An arginine, flanked by lysines, stands at the edge of a broad hydrophobic surface on our target, a glutathione S-transferase C-terminal domain-containing protein from Zophobas morio. An 82-residue helical minibinder is modelled across this site. All structures and effects on binding described here are computed predictions, not laboratory measurements.

Target: MVWRKWIDENIMKLLSPNIYRTPREAFQAFEYINSISNFSSAQKIINKVFGAAVMYLVAKRNKKKHELGDERQSLYDAVDHWLAKAVGNKKFAGGDVPSVADIDMYGVMKALSMMKCTWTDVDKNTSVKDWFRRMEDKIGGSSRVI

Starting binder: MDVPDSYHELANPHAMFIIQAYYDHRNDDDMDADILEGLRFILRIFKDPIDRSGNPEYDDLRRLLDEVLDDIDRRLRRRRRR

The starting binder is our first baseline. The first variant combines Gly38Trp, Leu39Lys and Phe46Asp in its third helix, where Gly38 grazes target Phe50 and Val54, Leu39 rests on Val58, and Phe46 on Ile33. Predicted affinity falls sharply, and the binder cannot be placed reliably. Two charges and a bulky ring probably suit this close, greasy contact poorly.

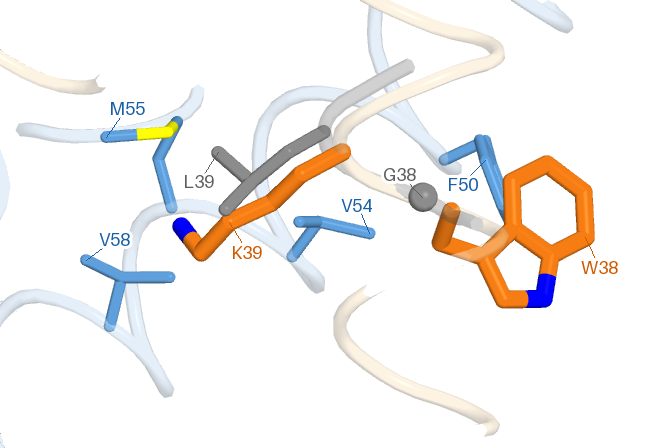
Gly38Trp and Leu39Lys on the earlier pose, with old side chains gray, new ones orange, and target Phe50, Val54, Met55 and Val58 blue. Each close-up shows one of several predicted models, with close polar atoms joined by dashes; the text goes by what most predictions agree on, which may be fewer bonds.

Tyr7Leu and Leu10Arg replace a tyrosine lying against target Ile36 and a leucine touching target Tyr32 and Met114. The pair underperforms in silico. No dependable pose emerges, and either the lost ring or the added charge could be responsible.

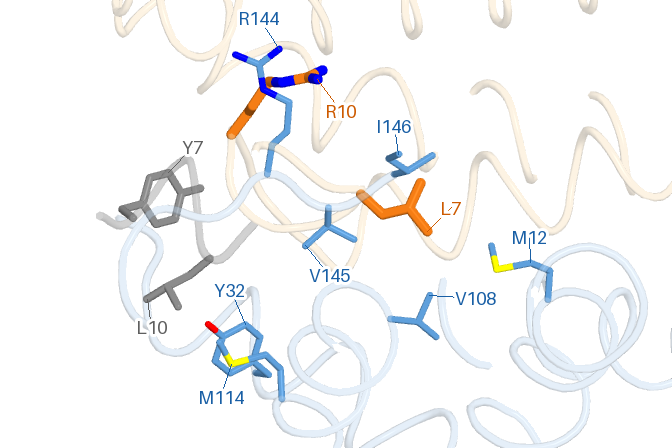
Tyr7Leu and Leu10Arg on the earlier pose, with target Tyr32, Val108 and Met114.

Next come Glu9Gln, His14Arg and Ile18Tyr. Binder Glu9 has no regular partner, His14 hydrogen-bonds to target Tyr20 and the Ala29 backbone, and Ile18 meets target Phe30 and Met55. By the model, this variant is far less likely to bind. Its placement is uncertain; perhaps the larger side chains crowd the second helix's binding face.

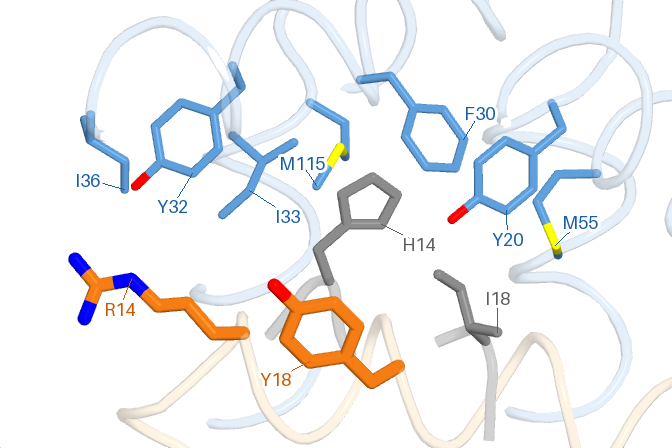
His14Arg and Ile18Tyr on the earlier pose, with target Tyr20, Phe30 and Met55.

Leu10Tyr, Ala11Trp and Gly38Phe add three rings. The leucine sits on target Tyr32 and Met114, while the alanine only brushes Ile36, and the glycine Phe50 and Val54. The combination is predicted to be very harmful. With no trustworthy pose, I can only suspect excess bulk.

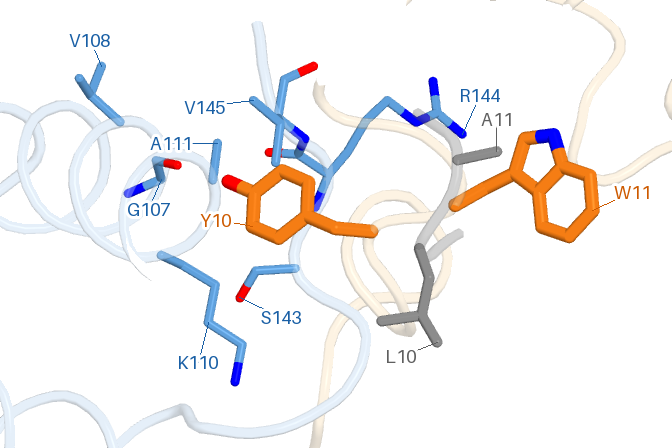
Leu10Tyr and Ala11Trp on the earlier pose, near target Gly107, Lys110 and Ala111.

In the first helix, Pro4Arg replaces a residue without a lasting contact, and Tyr7Phe removes the hydroxyl from the ring on target Ile36. Predicted affinity rises, and this becomes the baseline. The binder shifts: Phe7 now lies on target Gly107, Val108 and Ala111, a patch that should suit a nonpolar ring. The new arginine forms a salt bridge with target Asp8 despite the target's own Arg4 nearby, so either mutation may contribute.

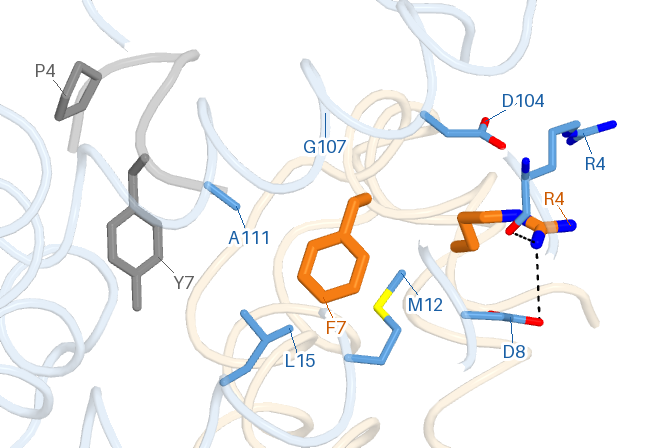
Tyr7Phe and Pro4Arg, with the old binder overlaid on the new pose, near target Asp8, Met12 and Ala111.

Phe17Tyr, Asp30Glu and Glu57Lys follow. Binder Phe17 nestles among target Leu15, Ile19, Ala111, Leu112 and Met115, Asp30 skims target Arg61, and Glu57 pairs with target Arg144. The variant underperforms badly in silico and has no reliable pose. A hydroxyl in that oily pocket and the reversed charge are both plausible causes.

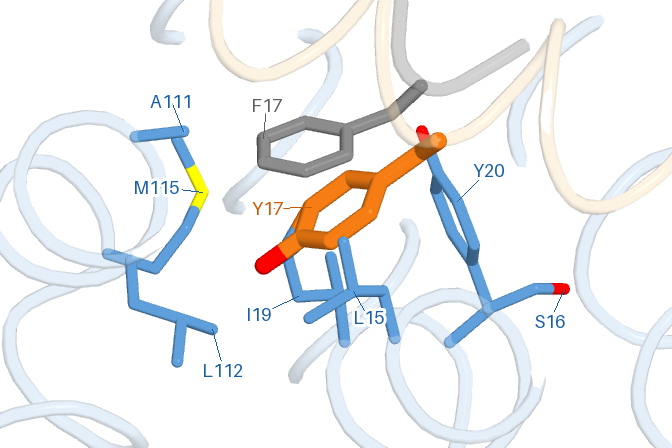
Phe17Tyr among target Leu15, Ile19, Leu112 and Met115.

Asp60Glu lengthens a fourth-helix side chain that has no stable hold on the target. Predicted affinity is essentially unchanged, and the baseline stays. The glutamate finds no partner either, which probably explains the indifference.

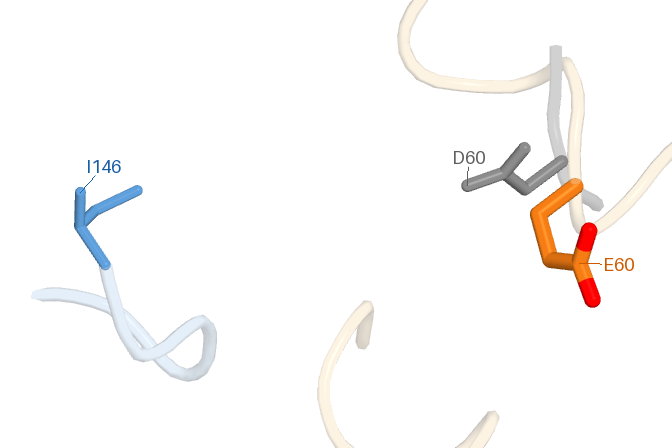
Asp60Glu with target Ile146.

His14Tyr alone replaces the histidine that hydrogen-bonds to target Tyr20 and the Ala29 backbone and touches Phe30 and Met115. It outperforms the baseline in silico and is carried forward. The tyrosine gives up both bonds and lies against target Tyr32 and Met115, while binder Asn12 gains a hydrogen bond to Tyr32. Aromatic packing seems to be worth more here than the original polar contacts.

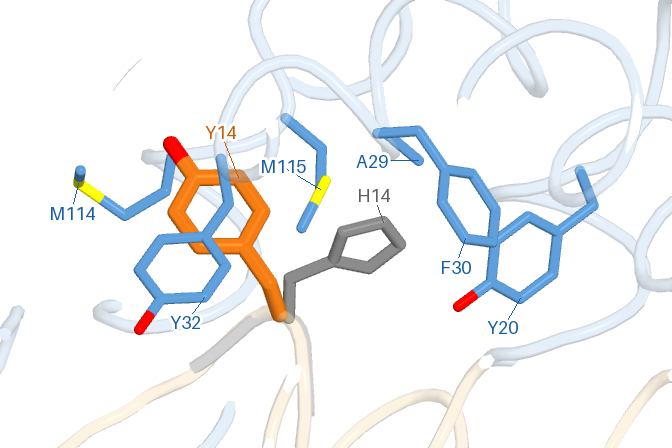
His14Tyr with target Tyr20, Ala29, Tyr32 and Met115.

Gly38Glu, Ile42Phe and Phe46Leu alter the third helix. The glycine skims target Phe50 and Val54, the isoleucine fits against those two, Phe30 and Gly51, and the phenylalanine covers Phe30, Tyr32 and Ile33. Predicted affinity falls steeply, leaving no convincing pose. Added charge or mismatched shapes could spoil this hydrophobic fit.

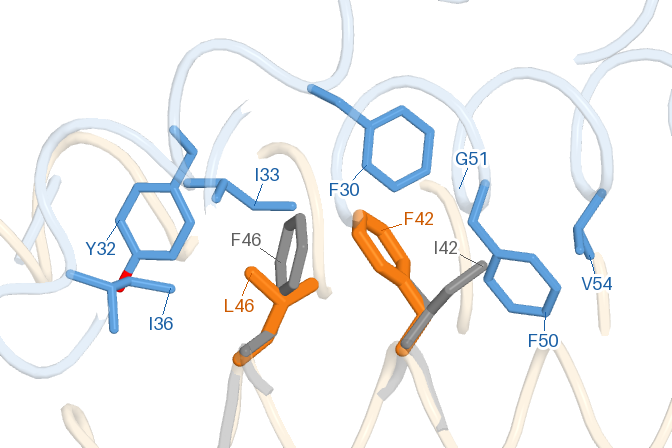
Ile42Phe and Phe46Leu on the earlier pose, with target Phe30, Ile33 and Gly51.

His25Ser, Asp32Pro and Glu57Arg come together. Binder His25 leans on target Arg61 and hydrogen-bonds to Asn62, Asp32 hardly reaches Arg61, and Glu57 now has no consistent partner. By the model, the variant is far more likely to bind, and it becomes the baseline. Ser25 touches the target only lightly, Pro32 rests on Arg61, and binder Asp24 gains a salt bridge to target Lys65. Proline may stiffen the loop and serine may relieve crowding, but their effects cannot be separated from the charge reversal.

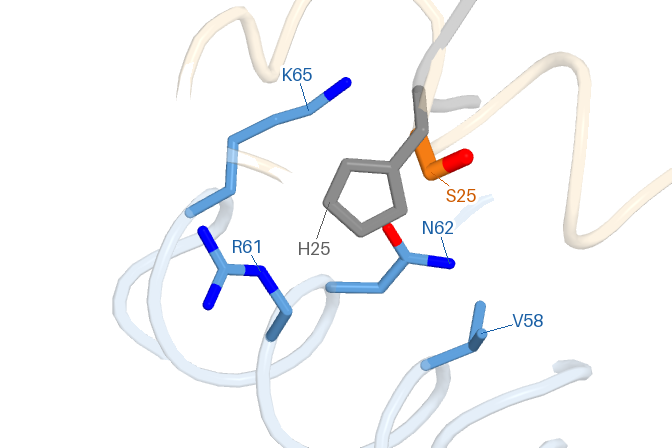
His25Ser beside target Val58, Arg61, Asn62 and Lys65.

Asp2Glu, Asp24Tyr and Pro32Glu change, respectively, an acid near target Asp8, the partner of target Asn62, Lys65 and His66, and the proline on Arg61. The set is predicted to be strongly harmful. In a shifted pose, Tyr24 hydrogen-bonds to target Ser16 and Glu32 pairs with Arg61. These gains apparently cannot replace the aspartate's network and the proline's packing.

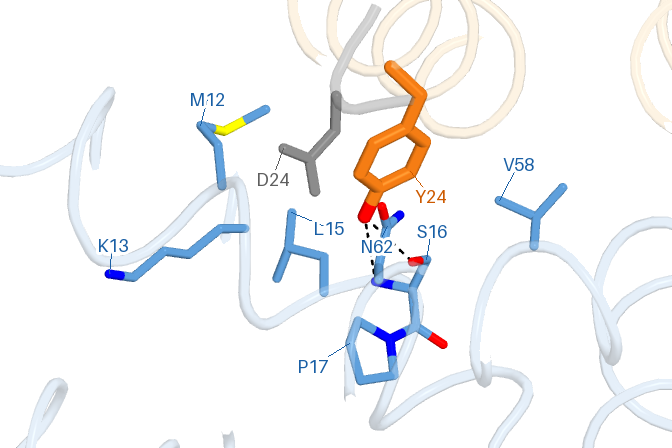
Asp24Tyr with target Ser16, Val58 and Asn62.

Arg52Tyr replaces a residue that just brushes target Asn38. It is predicted to be harmless but is not kept. The tyrosine makes no persistent contact, suggesting a peripheral position.

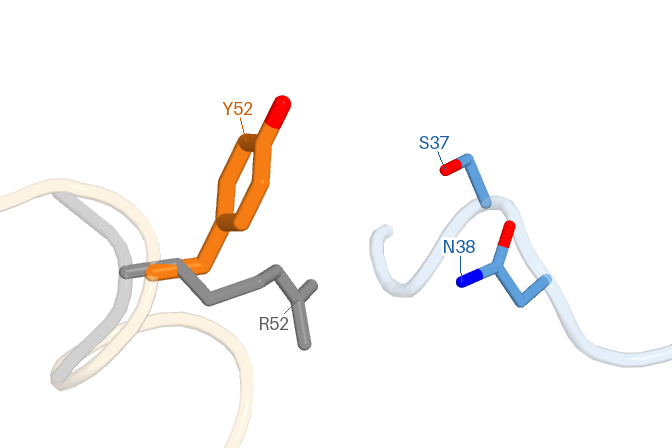
Arg52Tyr near target Ser37 and Asn38.

His8Leu and Tyr14Asn remove rings resting on target Ile103 and on target Tyr32 and Met115, respectively. Predicted affinity falls. Leu8 makes only glancing contacts, and Asn14 keeps Met115 but loses Tyr32, consistent with a preference for a large ring there.

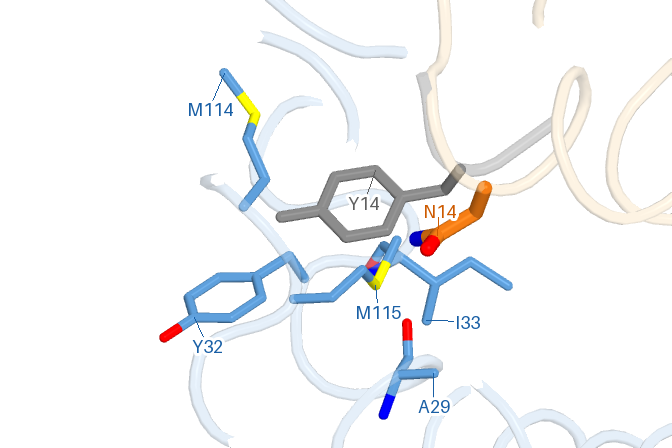
Tyr14Asn with target Tyr32, Met114 and Met115.

Ala21Tyr enlarges a residue whose backbone hydrogen-bonds to target Asn62. This single mutation underperforms severely in silico. The binder moves, the tyrosine finds no steady partner, and binder Phe7 leaves target Val108 and Ala111. There is probably no room for a ring in the baseline pose.

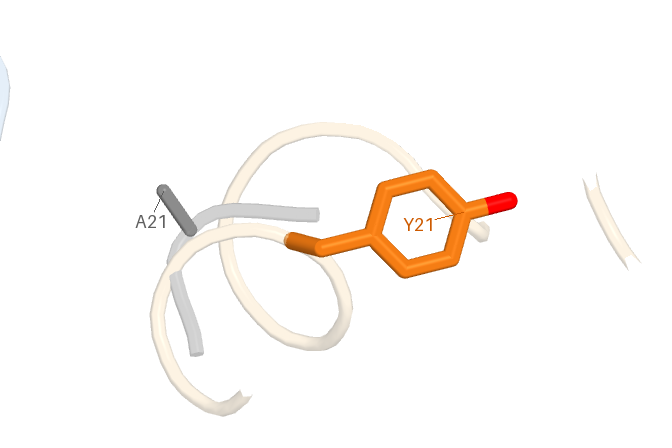
Ala21Tyr, with the old binder overlaid on the new pose.

Asp5Gly, Phe17Tyr and Asp30Leu affect a salt bridge to target Arg4, the ring in the pocket around target Leu112, and a backbone bond to target Arg61. Binding becomes much less likely, by the model. Leu30 keeps the backbone bond, Gly5 loses the bridge, and Tyr17 hydrogen-bonds to the backbone of target Val108 and Leu112. Both variants carrying Tyr17 fare poorly, hinting that the pocket prefers phenylalanine, though neither isolates it.

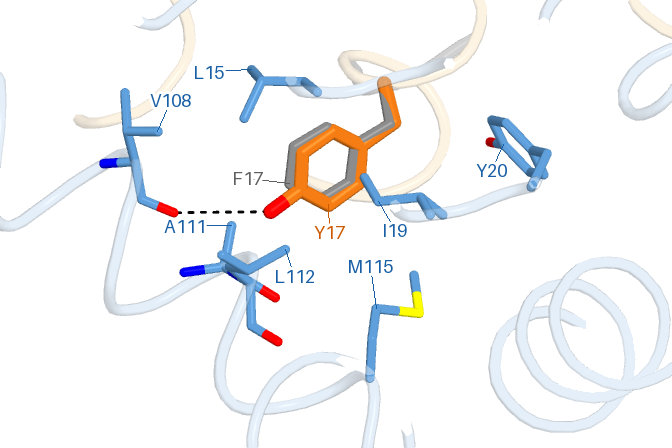
Phe17Tyr with target Leu15, Val108, Ala111 and Leu112.

Phe7Leu and Pro32Gly replace the ring spanning target Met12, Leu15, Gly107, Val108 and Ala111 and the proline on target Arg61. Together they are predicted to be harmful. The pose changes, with Leu7 touching only target Met12 and Asp104, and Gly32 scarcely reaching Arg61. Lost packing at either site could account for it.

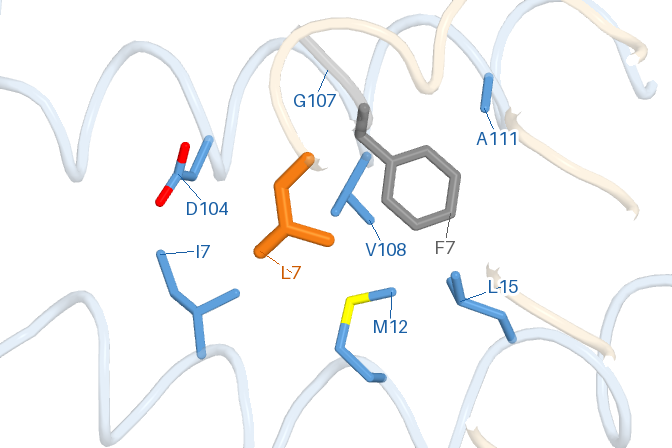
Phe7Leu with target Met12, Asp104, Val108 and Ala111.

Asp2His, His8Leu and Leu10Ala change the acid near target Asp8, the histidine on target Ile103, and a leucine now without a steady contact. Predicted affinity holds level, and the baseline is retained. His2 hydrogen-bonds to Asp8, and Leu8 settles on target Tyr106 and Gly107. Since His8Leu is tolerated here, Tyr14Asn looks the likelier culprit in their earlier pairing.

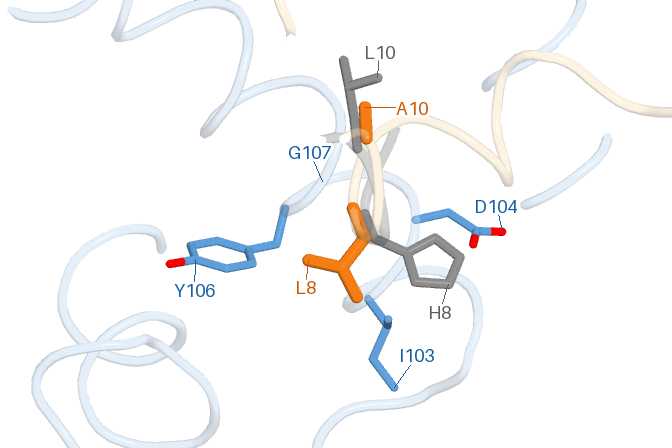
His8Leu and Leu10Ala with target Ile103, Tyr106 and Gly107.

Leu39Met swaps the side chain lying on target Val54 and Val58. It performs about the same in silico and is not adopted. Methionine touches target Met55 and Val58, apparently an even exchange of hydrophobic contacts.

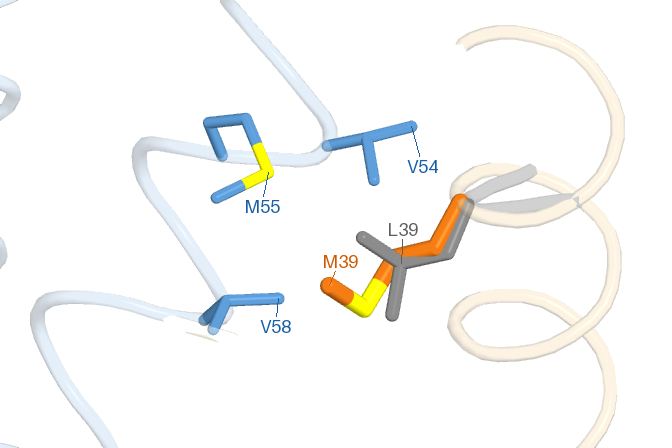
Leu39Met against target Val54, Met55 and Val58.

Phe7Thr puts a small polar residue in place of the ring reaching from target Met12 to Ala111. Predicted affinity falls. Threonine merely grazes target Asp104 and Val108 and the binder shifts, suggesting that the ring helps seat the first helix.

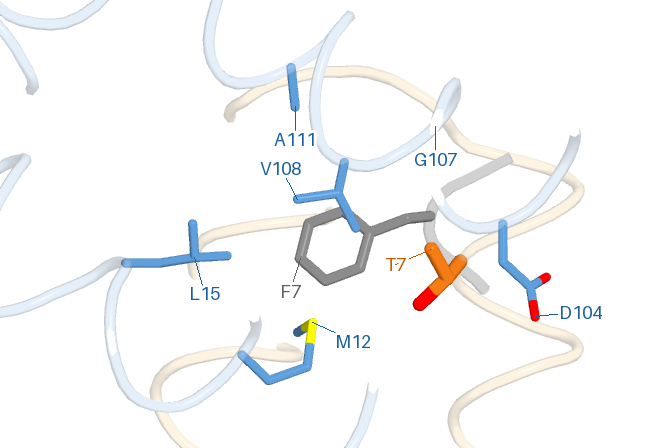
Phe7Thr with target Met12, Asp104, Val108 and Ala111.

The best design overall carries Pro4Arg, Tyr7Phe, His14Tyr, His25Ser, Asp32Pro and Glu57Arg. It far outperforms the start in silico, and its interface is confidently predicted.

Final binder: MDVRDSFHELANPYAMFIIQAYYDSRNDDDMPADILEGLRFILRIFKDPIDRSGNPRYDDLRRLLDEVLDDIDRRLRRRRRR

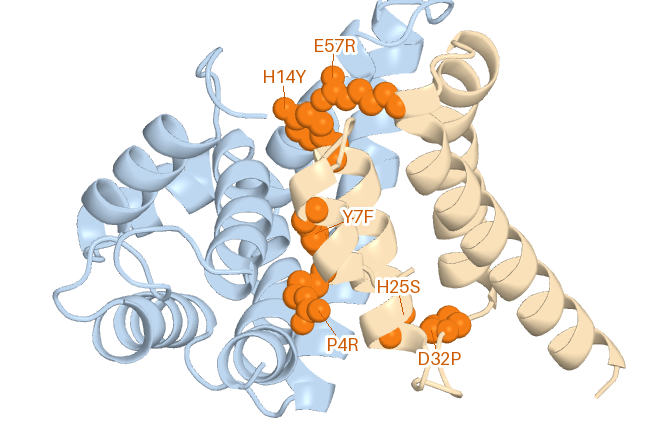
The final complex, with the target pale blue, the binder pale orange, and side chains that differ from the start as orange spheres.

The predictions favor a hydrophobic core built on three binder rings: Phe7 over target Gly107, Val108 and Ala111, Tyr14 against Tyr32 and Met115, and Phe17 in the pocket lined by Leu15, Ile19 and Leu112. Nonpolar residues at binder positions 39, 42 and 46 extend it over target Phe30, Ile33, Val54 and Val58. At the edges, on evidence from combined mutations, they favor binder Arg4 facing target Asp8 and Asp104, binder Asp24 facing Lys65 and His66, and serine at 25 and proline at 32 around target Arg61 and Asn62. They disfavor a bulky residue at binder position 21 and loss of the ring at 7, and, less certainly, loss of the ring at 14, a hydroxyl at 17, and charge or extra bulk on the third helix's hydrophobic face.